# Minibinder variants against a Clostridioides DUF4116 protein

The target is a DUF4116 domain-containing protein from Clostridioides.

Target sequence: MSQKESDLLRVKVDGLYLRNIVKQDHDICMEAVRENGIALFWVKEQTSEICIEAIKQNGEALEYVEEQTEEMCLIAVKQNGNALRYVKEQTEEMCLIAVKQNGNALKYVNKQTREICLEAIIQDFNAFNFIKWSDLEVPSNDLIGMFIKLTFKSREKEIL

Starting binder: MSKTREELKELAIEMIKLLLGPNADPEDLQEYVDEAEDYIDNDTDLEQLEIAVRAFYDIAKALQ

Predicted complex (target, then binder):
């Protein structure tokens, strides 16, 4: 059995075995990230194809991508809204997709907009706690305090 | 001039009614309305005030 054949068998069973492989050809990397997207951490020469396969297996593999593309980021946040935390250059489209998938991803939005906050709250009211009022250009004053109290009071009546 | 403040007061009152609901205690409703009107009457920066009130209204609508 050749070294390549042995390495392929090993990464098909355990993708993280890639850390022990000196000669990483494309096929070995592809099989490793297909088994475990986190194996991308050990890939020495990343290609878009390898990164996309890793992200398809596990959206959080985006953390280990050296040169992120818009396509990679969109795939990652569509699969897992929390992958937004690893996006280096967030777009409004990525943020909207992320919070529609998981409202609490709002906490990872670098620059919130009204639309992003509304979509997050629609998905999960707990996202209300992550609103950055300064991003919305709402001044820090007693109006915010009043609105928070009123909103919380409204939710209490709905529970009781 | 004063028309813009009046429009913002109307929006704030509608927001308060949405959040409190149709069976709200009249005294609670009036207390929030009085507080909101006082802020709107006394804030000199109408642009920031409009941003805040519209954001609150949009959130109140989304919660319905």
């Amino acid at each position: 059995m050749s070294q390549k054949e042995s390495d392929l068998l090993r990464v098909k069973v355990d993708g993280l075995y890639l850390r022990n492989i000196v000669k990483q050809d494309h096929d070995i990397c592809m099989e490793a990230v297909r088994e475990n997207g986190i194996a991308l951490f050990w890939v020495k020469e990343q290609t878009s194809e390898i990164c996309i396969e890793a992200i398809k297996q596990n959206g959080e593999a985006l953390e280990y991508v050296e040169e992120q593309t818009e396509e990679m980021c969109l795939i990652a946040v569509k699969q897992n809204g929390n992958a937004l935390r690893y996006v280096k250059e967030q777009t409004e489209e990525m943020c909207l997709i992320a919070v529609k998938q998981n409202g609490n991803a709002l906490k990872y939005v670098n620059k919130q907009t009204r639309e992003i906050c509304l979509e997050a709250i629609i998905q999960d009211f707990n996202a209300f706690n992550f609103i950055k009022w300064s991003d919305l250009e709402v001044p820090s004053n007693d109006l915010i305090g009043m609105f928070i109290k009123l909103t919380f009071k409204s939710r209490e009546k709905e529970i009781l | 001039m004063s028309k813009t403040r009046e429009e913002l007061k109307e929006l704030a009152i509608e927001m308060i009614k949405l959040l409190l609901g149709p069976n709200a205690d009249p005294e609670d409703l009036q207390e929030y309305v009085d507080e909101a009107e006082d802020y709107i009457d006394n804030d000199t920066d109408l642009e920031q005030l409009e941003i805040a009130v519209r954001a609150f209204y949009d959130i109140a609508k989304a919660l319905q």

All structures and outcomes here are computed predictions, not laboratory measurements.

## 1. Ala24 to Leu

Let's talk about Ala24 to Leu, in a binder loop. It is predicted to hurt binding. Alanine only grazes target Lys157, and with leucine the binder cannot be placed reliably, so contacts offer no explanation. The starting design remains the current lead.

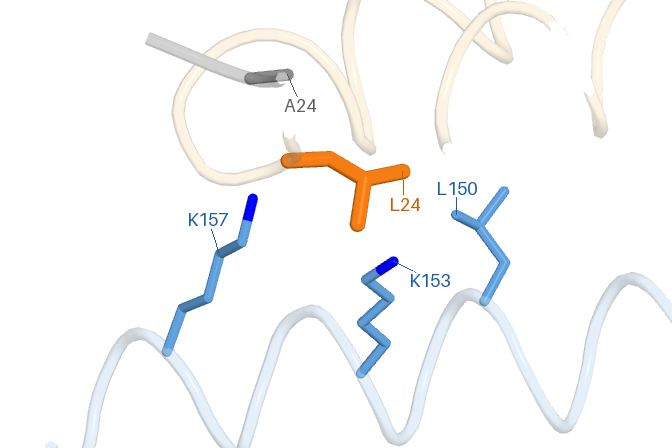
Ala24 to Leu, overlaid on the earlier pose, with the old side chain gray, the new one orange and target Leu150, Lys153 and Lys157 blue. Each close-up shows one of several predicted models, with close polar atoms joined by dashes; the text follows the consensus of the predictions, so the two can differ.

## 2. Arg54 to Glu

Introduced into helix 3 of the current lead, Arg54 to Glu produces a large gain in predicted binding. Both side chains only brush target Arg114, while binder Tyr32 gains contact with target Lys153. Charges act at a distance, so replacing positive with negative near Arg114 probably turns repulsion into attraction. Glu54 is carried forward.

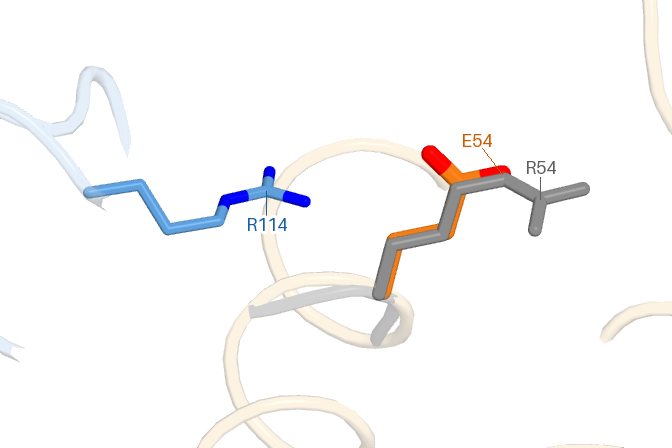
Arg54 to Glu beside target Arg114.

## 3. Ile59 to Val

Here Ile59 to Val, in binder helix 3, lowers predicted binding. Valine keeps target Ile121, Phe128 and Phe147 but loses Leu118 and Trp133. One carbon smaller, it seems to underfill this hydrophobic patch. Ile59 stays.

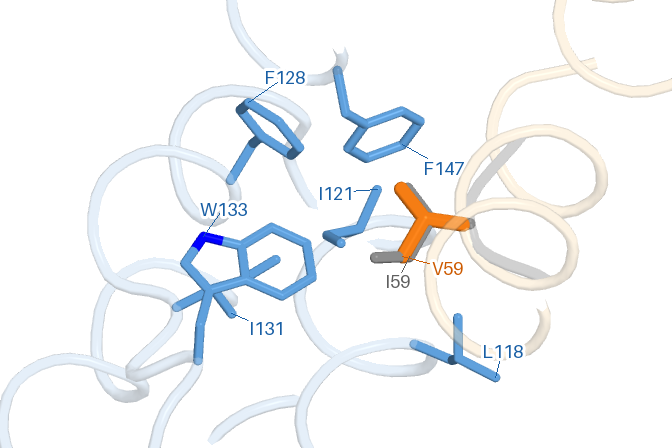
Ile59 to Val among target Leu118, Ile121, Phe128, Trp133 and Phe147.

## 4. Ala55 to Asn

The computed binding call for Ala55 to Asn, in binder helix 3, is a large loss. Alanine lightly touches target Arg114 and Val138, and the variant has no dependable pose. A polar amide may be costly to bury here without hydrogen-bond partners. The edit is dropped.

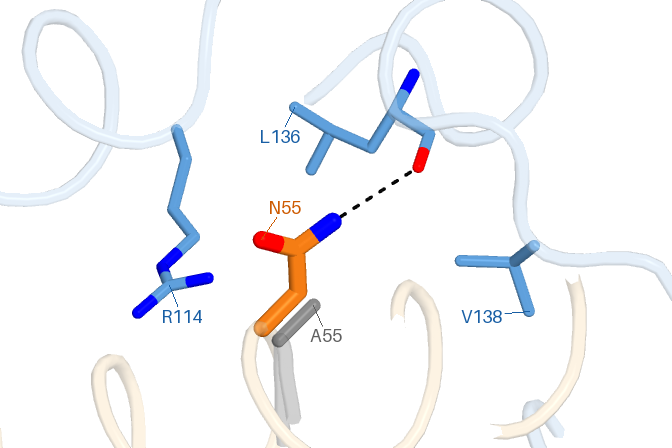
Ala55 to Asn with target Arg114, Leu136 and Val138.

## 5. Leu20 to Phe

Consider Leu20 to Phe, in binder helix 1. It is predicted to help binding. Phenylalanine keeps target Leu150 and Lys153 and adds Ser154, though a backbone hydrogen bond to Lys157 goes. Binder Leu19 trades target Ser154 for Thr151, and binder Asp28 moves its salt bridge from target Lys153 to Lys157. The broader ring plausibly covers this target helix better. Phe20 joins the current lead.

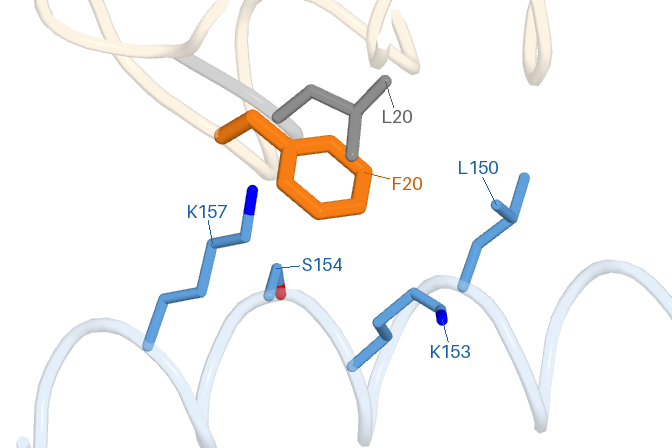
Leu20 to Phe with target Leu150, Lys153, Ser154 and Lys157.

## 6. Ala55 to Phe

Introduced into the current lead, Ala55 to Phe produces a gain in predicted binding. Where alanine hardly reaches the target, the ring rests against its Arg114, Cys117, Leu118, Ile131, Trp133 and Leu136. Next door, binder Phe56 gains target Phe128 and loses Val138 and Leu143. The likely benefit is filling a mostly hydrophobic pocket that alanine leaves open. Phe55 is carried forward.

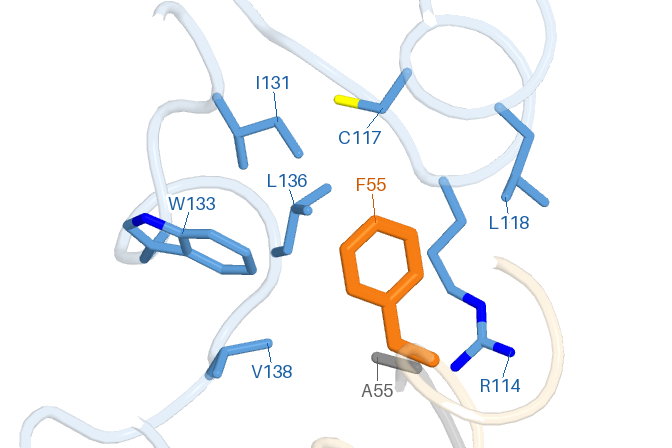
Ala55 to Phe among target Arg114, Cys117, Leu118, Ile131, Trp133 and Leu136.

## 7. Tyr32 to Met

Here Tyr32 to Met, in binder helix 2, lowers modelled binding. Methionine retains tyrosine's contact with target Leu150 and even adds Lys153. A rigid aromatic ring may support this part of the interface better than a flexible chain. Tyr32 stays.

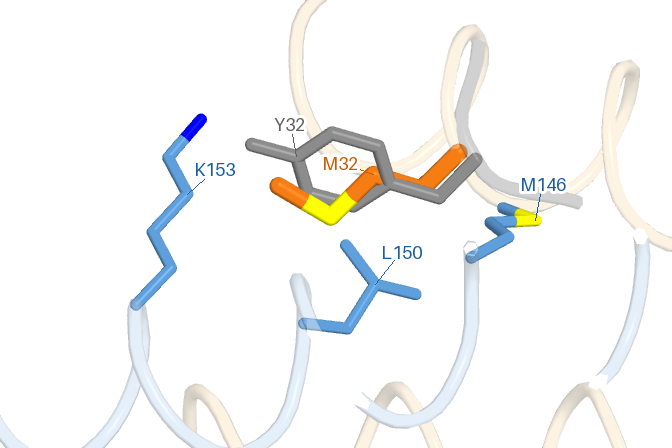
Tyr32 to Met with target Met146, Leu150 and Lys153.

## 8. Tyr39 to Phe

The computed binding call for Tyr39 to Phe, in binder helix 2, is a loss. Both rings lie against target Asp142, Leu143 and Met146, so the contacts do not explain it. Only the hydroxyl is removed, which suggests that a polar tip suits the surroundings of Asp142. Tyr39 stays.

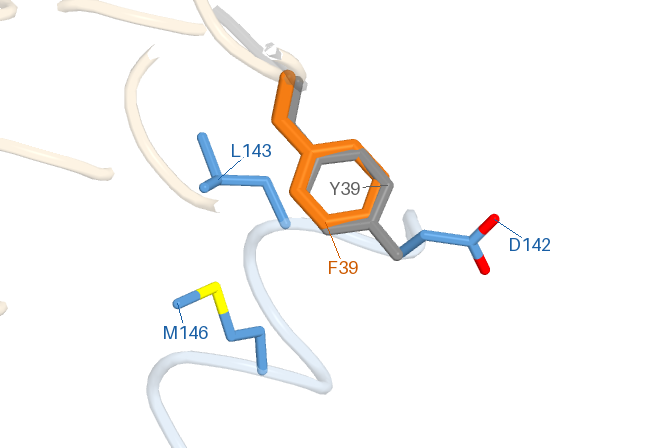
Tyr39 to Phe with target Asp142, Leu143 and Met146.

## 9. Phe20 to Gly

Let's talk about Phe20 to Gly in the binder. It is expected to hurt binding. The ring's packing against target Leu150, Lys153 and Ser154 shrinks to a faint touch on Leu150. A salt bridge from binder Asp28 to target Lys153 returns, as does a backbone hydrogen bond from binder Leu19 to target Ser154, but these apparently cannot replace the ring. Glycine may also loosen the helix. Phe20 stays.

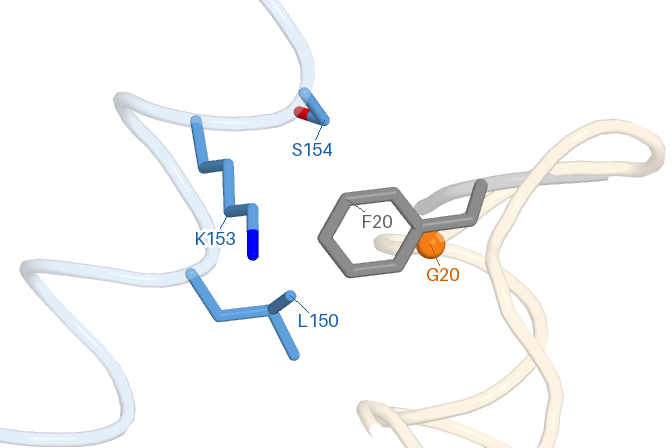
Phe20 to Gly with target Leu150, Lys153 and Ser154.

## 10. Leu19 to Gln

Introduced into helix 1 of the current lead, Leu19 to Gln produces a large loss in predicted binding. Leucine meets target Leu150, Thr151 and Ser154, whereas glutamine keeps only Thr151. Binder Phe20 also loses target Leu150 and Ser154. The polar amide seems to disturb their shared packing, despite a new salt bridge from binder Glu35 to target Lys149. Leu19 stays.

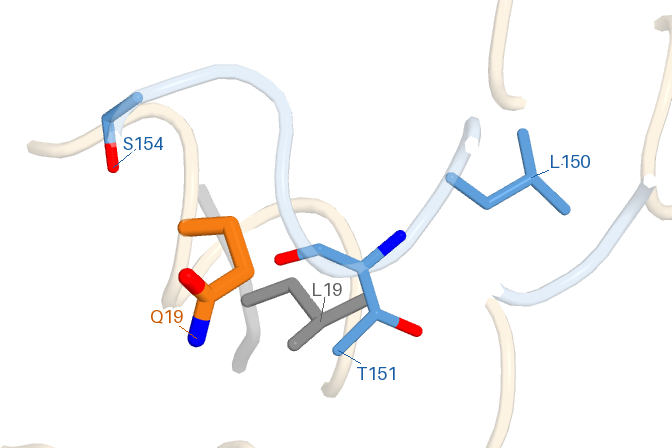
Leu19 to Gln with target Leu150, Thr151 and Ser154.

## 11. Tyr39 to Lys

Here Tyr39 to Lys in the binder keeps predicted binding about steady. Like tyrosine, lysine contacts target Asp142, Leu143 and Met146. Its hydrocarbon stem and charged end may stand in for the ring and hydroxyl, offering the polar tip that phenylalanine lacks. The current lead keeps Tyr39.

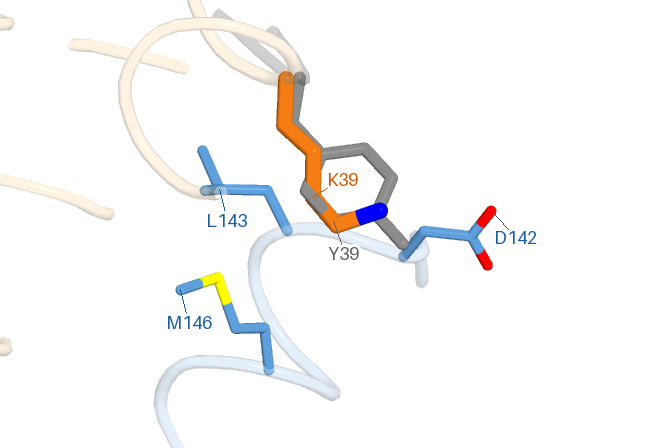
Tyr39 to Lys with target Asp142, Leu143 and Met146.

## 12. Leu19 to Trp

The computed binding call for Leu19 to Trp in the binder is a large loss. Tryptophan still meets target Leu150, Thr151 and Ser154, but binder Phe20 loses target Lys153 and Ser154, and binder Ala36 loses target Met146. The bulky ring probably pushes other residues out of place. Leu19 stays.

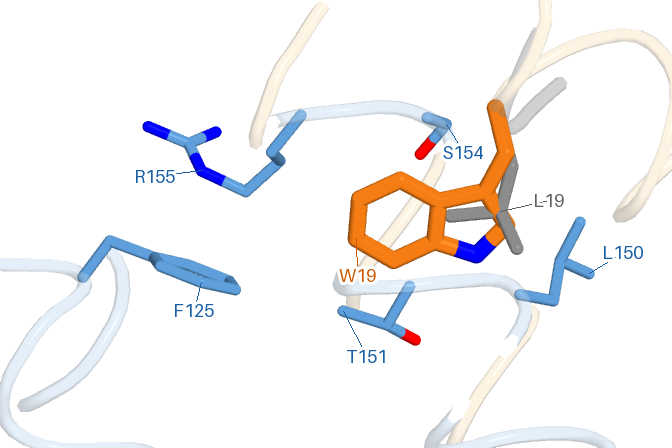
Leu19 to Trp with target Phe125, Leu150, Thr151, Ser154 and Arg155.

## 13. Phe56 to Trp

Consider Phe56 to Trp, in binder helix 3. It is predicted to hurt binding severely. Both rings sit among target Phe128, Trp133, Ile144, Phe147 and Ile148. Other contacts shift: although some form, binder Leu19, Ile51 and Phe55 lose target Ser154, Glu137 and Ile131, respectively. Phenylalanine may already fill this pocket, so that extra bulk strains the wider fit. Phe56 stays.

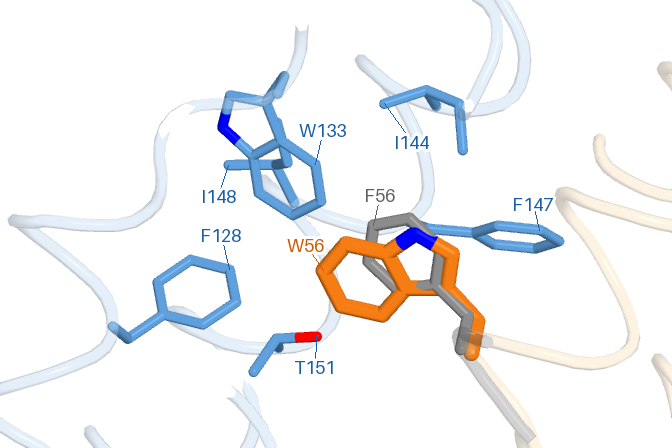
Phe56 to Trp among target Phe128, Trp133, Ile144, Phe147 and Ile148.

## 14. Val53 to Ile

Introduced into helix 3 of the current lead, Val53 to Ile produces essentially no change in predicted binding. Either side chain leans on target Phe147, and the extra carbon finds no new partner. Val53 stays.

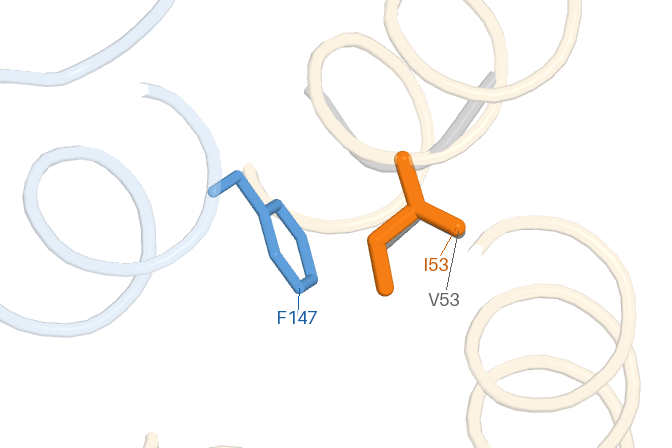
Val53 to Ile beside target Phe147.

## 15. Tyr32 to Leu

Here Tyr32 to Leu in the binder lowers modelled binding. Leucine keeps target Leu150 and adds Met146 and Leu160, while binder Ile16 loses target Leu150. As with methionine, touching more residues does not help, which again hints that tyrosine's shape or hydroxyl matters. Tyr32 stays.

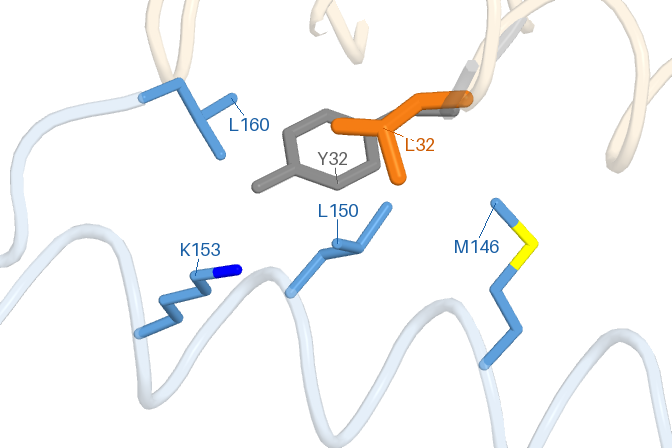
Tyr32 to Leu with target Met146, Leu150, Lys153 and Leu160.

## 16. Phe55 to Arg

The computed binding call for Phe55 to Arg in the binder is a large loss. Phenylalanine occupies the pocket around target Leu118, Ile131, Trp133 and Leu136, while with arginine the binder's placement becomes uncertain. A positive charge is probably unwelcome among these hydrophobic residues, especially beside target Arg114. Phe55 stays.

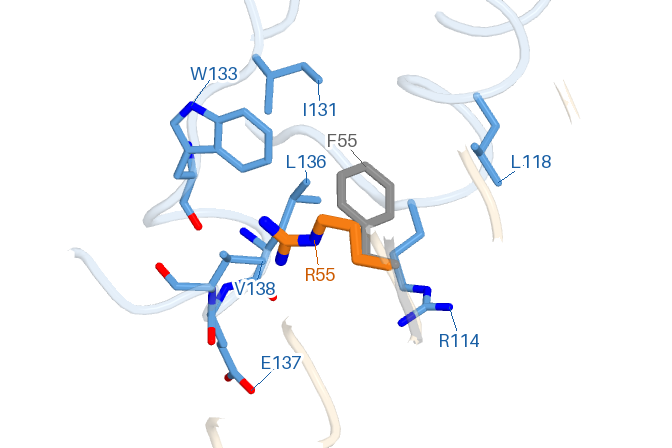
Phe55 to Arg, overlaid on the earlier pose, with target Arg114, Leu118, Ile131, Trp133 and Leu136.

## The final design

The best design is variant 6, which carries Leu20 to Phe, Arg54 to Glu and Ala55 to Phe. Its predicted binding is far better than that of the start, and its interface is modelled with confidence.

Final binder: MSKTREELKELAIEMIKLLFGPNADPEDLQEYVDEAEDYIDNDTDLEQLEIAVEFFYDIAKALQ

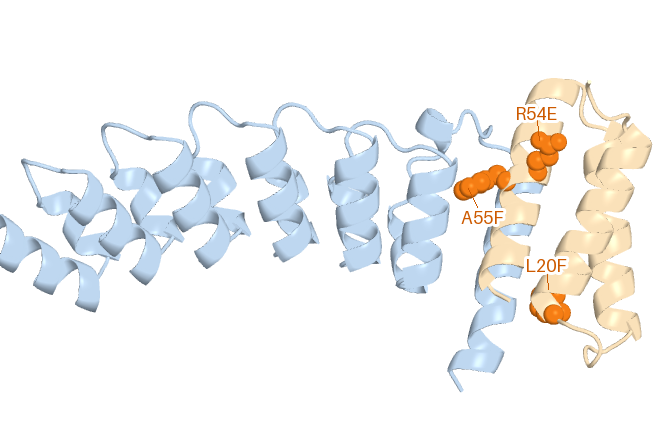
The final complex, with the target pale blue, the binder pale orange and the edited side chains Phe20, Glu54 and Phe55 as orange spheres.

## What this target wants from a binder

The predictions favor a closely fitted hydrophobic face on binder helix 3. Phe55 and Phe56 occupy pockets around target Trp133, and position 59 does better with isoleucine than valine against target Ile121 and Phe128. Binder position 53 accepts either of those two. At position 54, near target Arg114, glutamate is strongly favored over arginine.

Along the target helix from Asp142 to Ser154, the predictions favor a medium-sized hydrophobic leucine at binder position 19, phenylalanine at 20 and tyrosine at 32. Binder position 39 appears to need a long side chain with a polar end, either tyrosine or lysine.

They argue most strongly against asparagine or arginine at binder position 55, glutamine at 19, and tryptophan at 19 or 56. Glycine at 20, leucine at loop position 24, methionine or leucine at 32, and phenylalanine at 39 also fare worse. Added hydrophobic bulk is favored where the target seems to leave room, and is best avoided where a side chain already fits.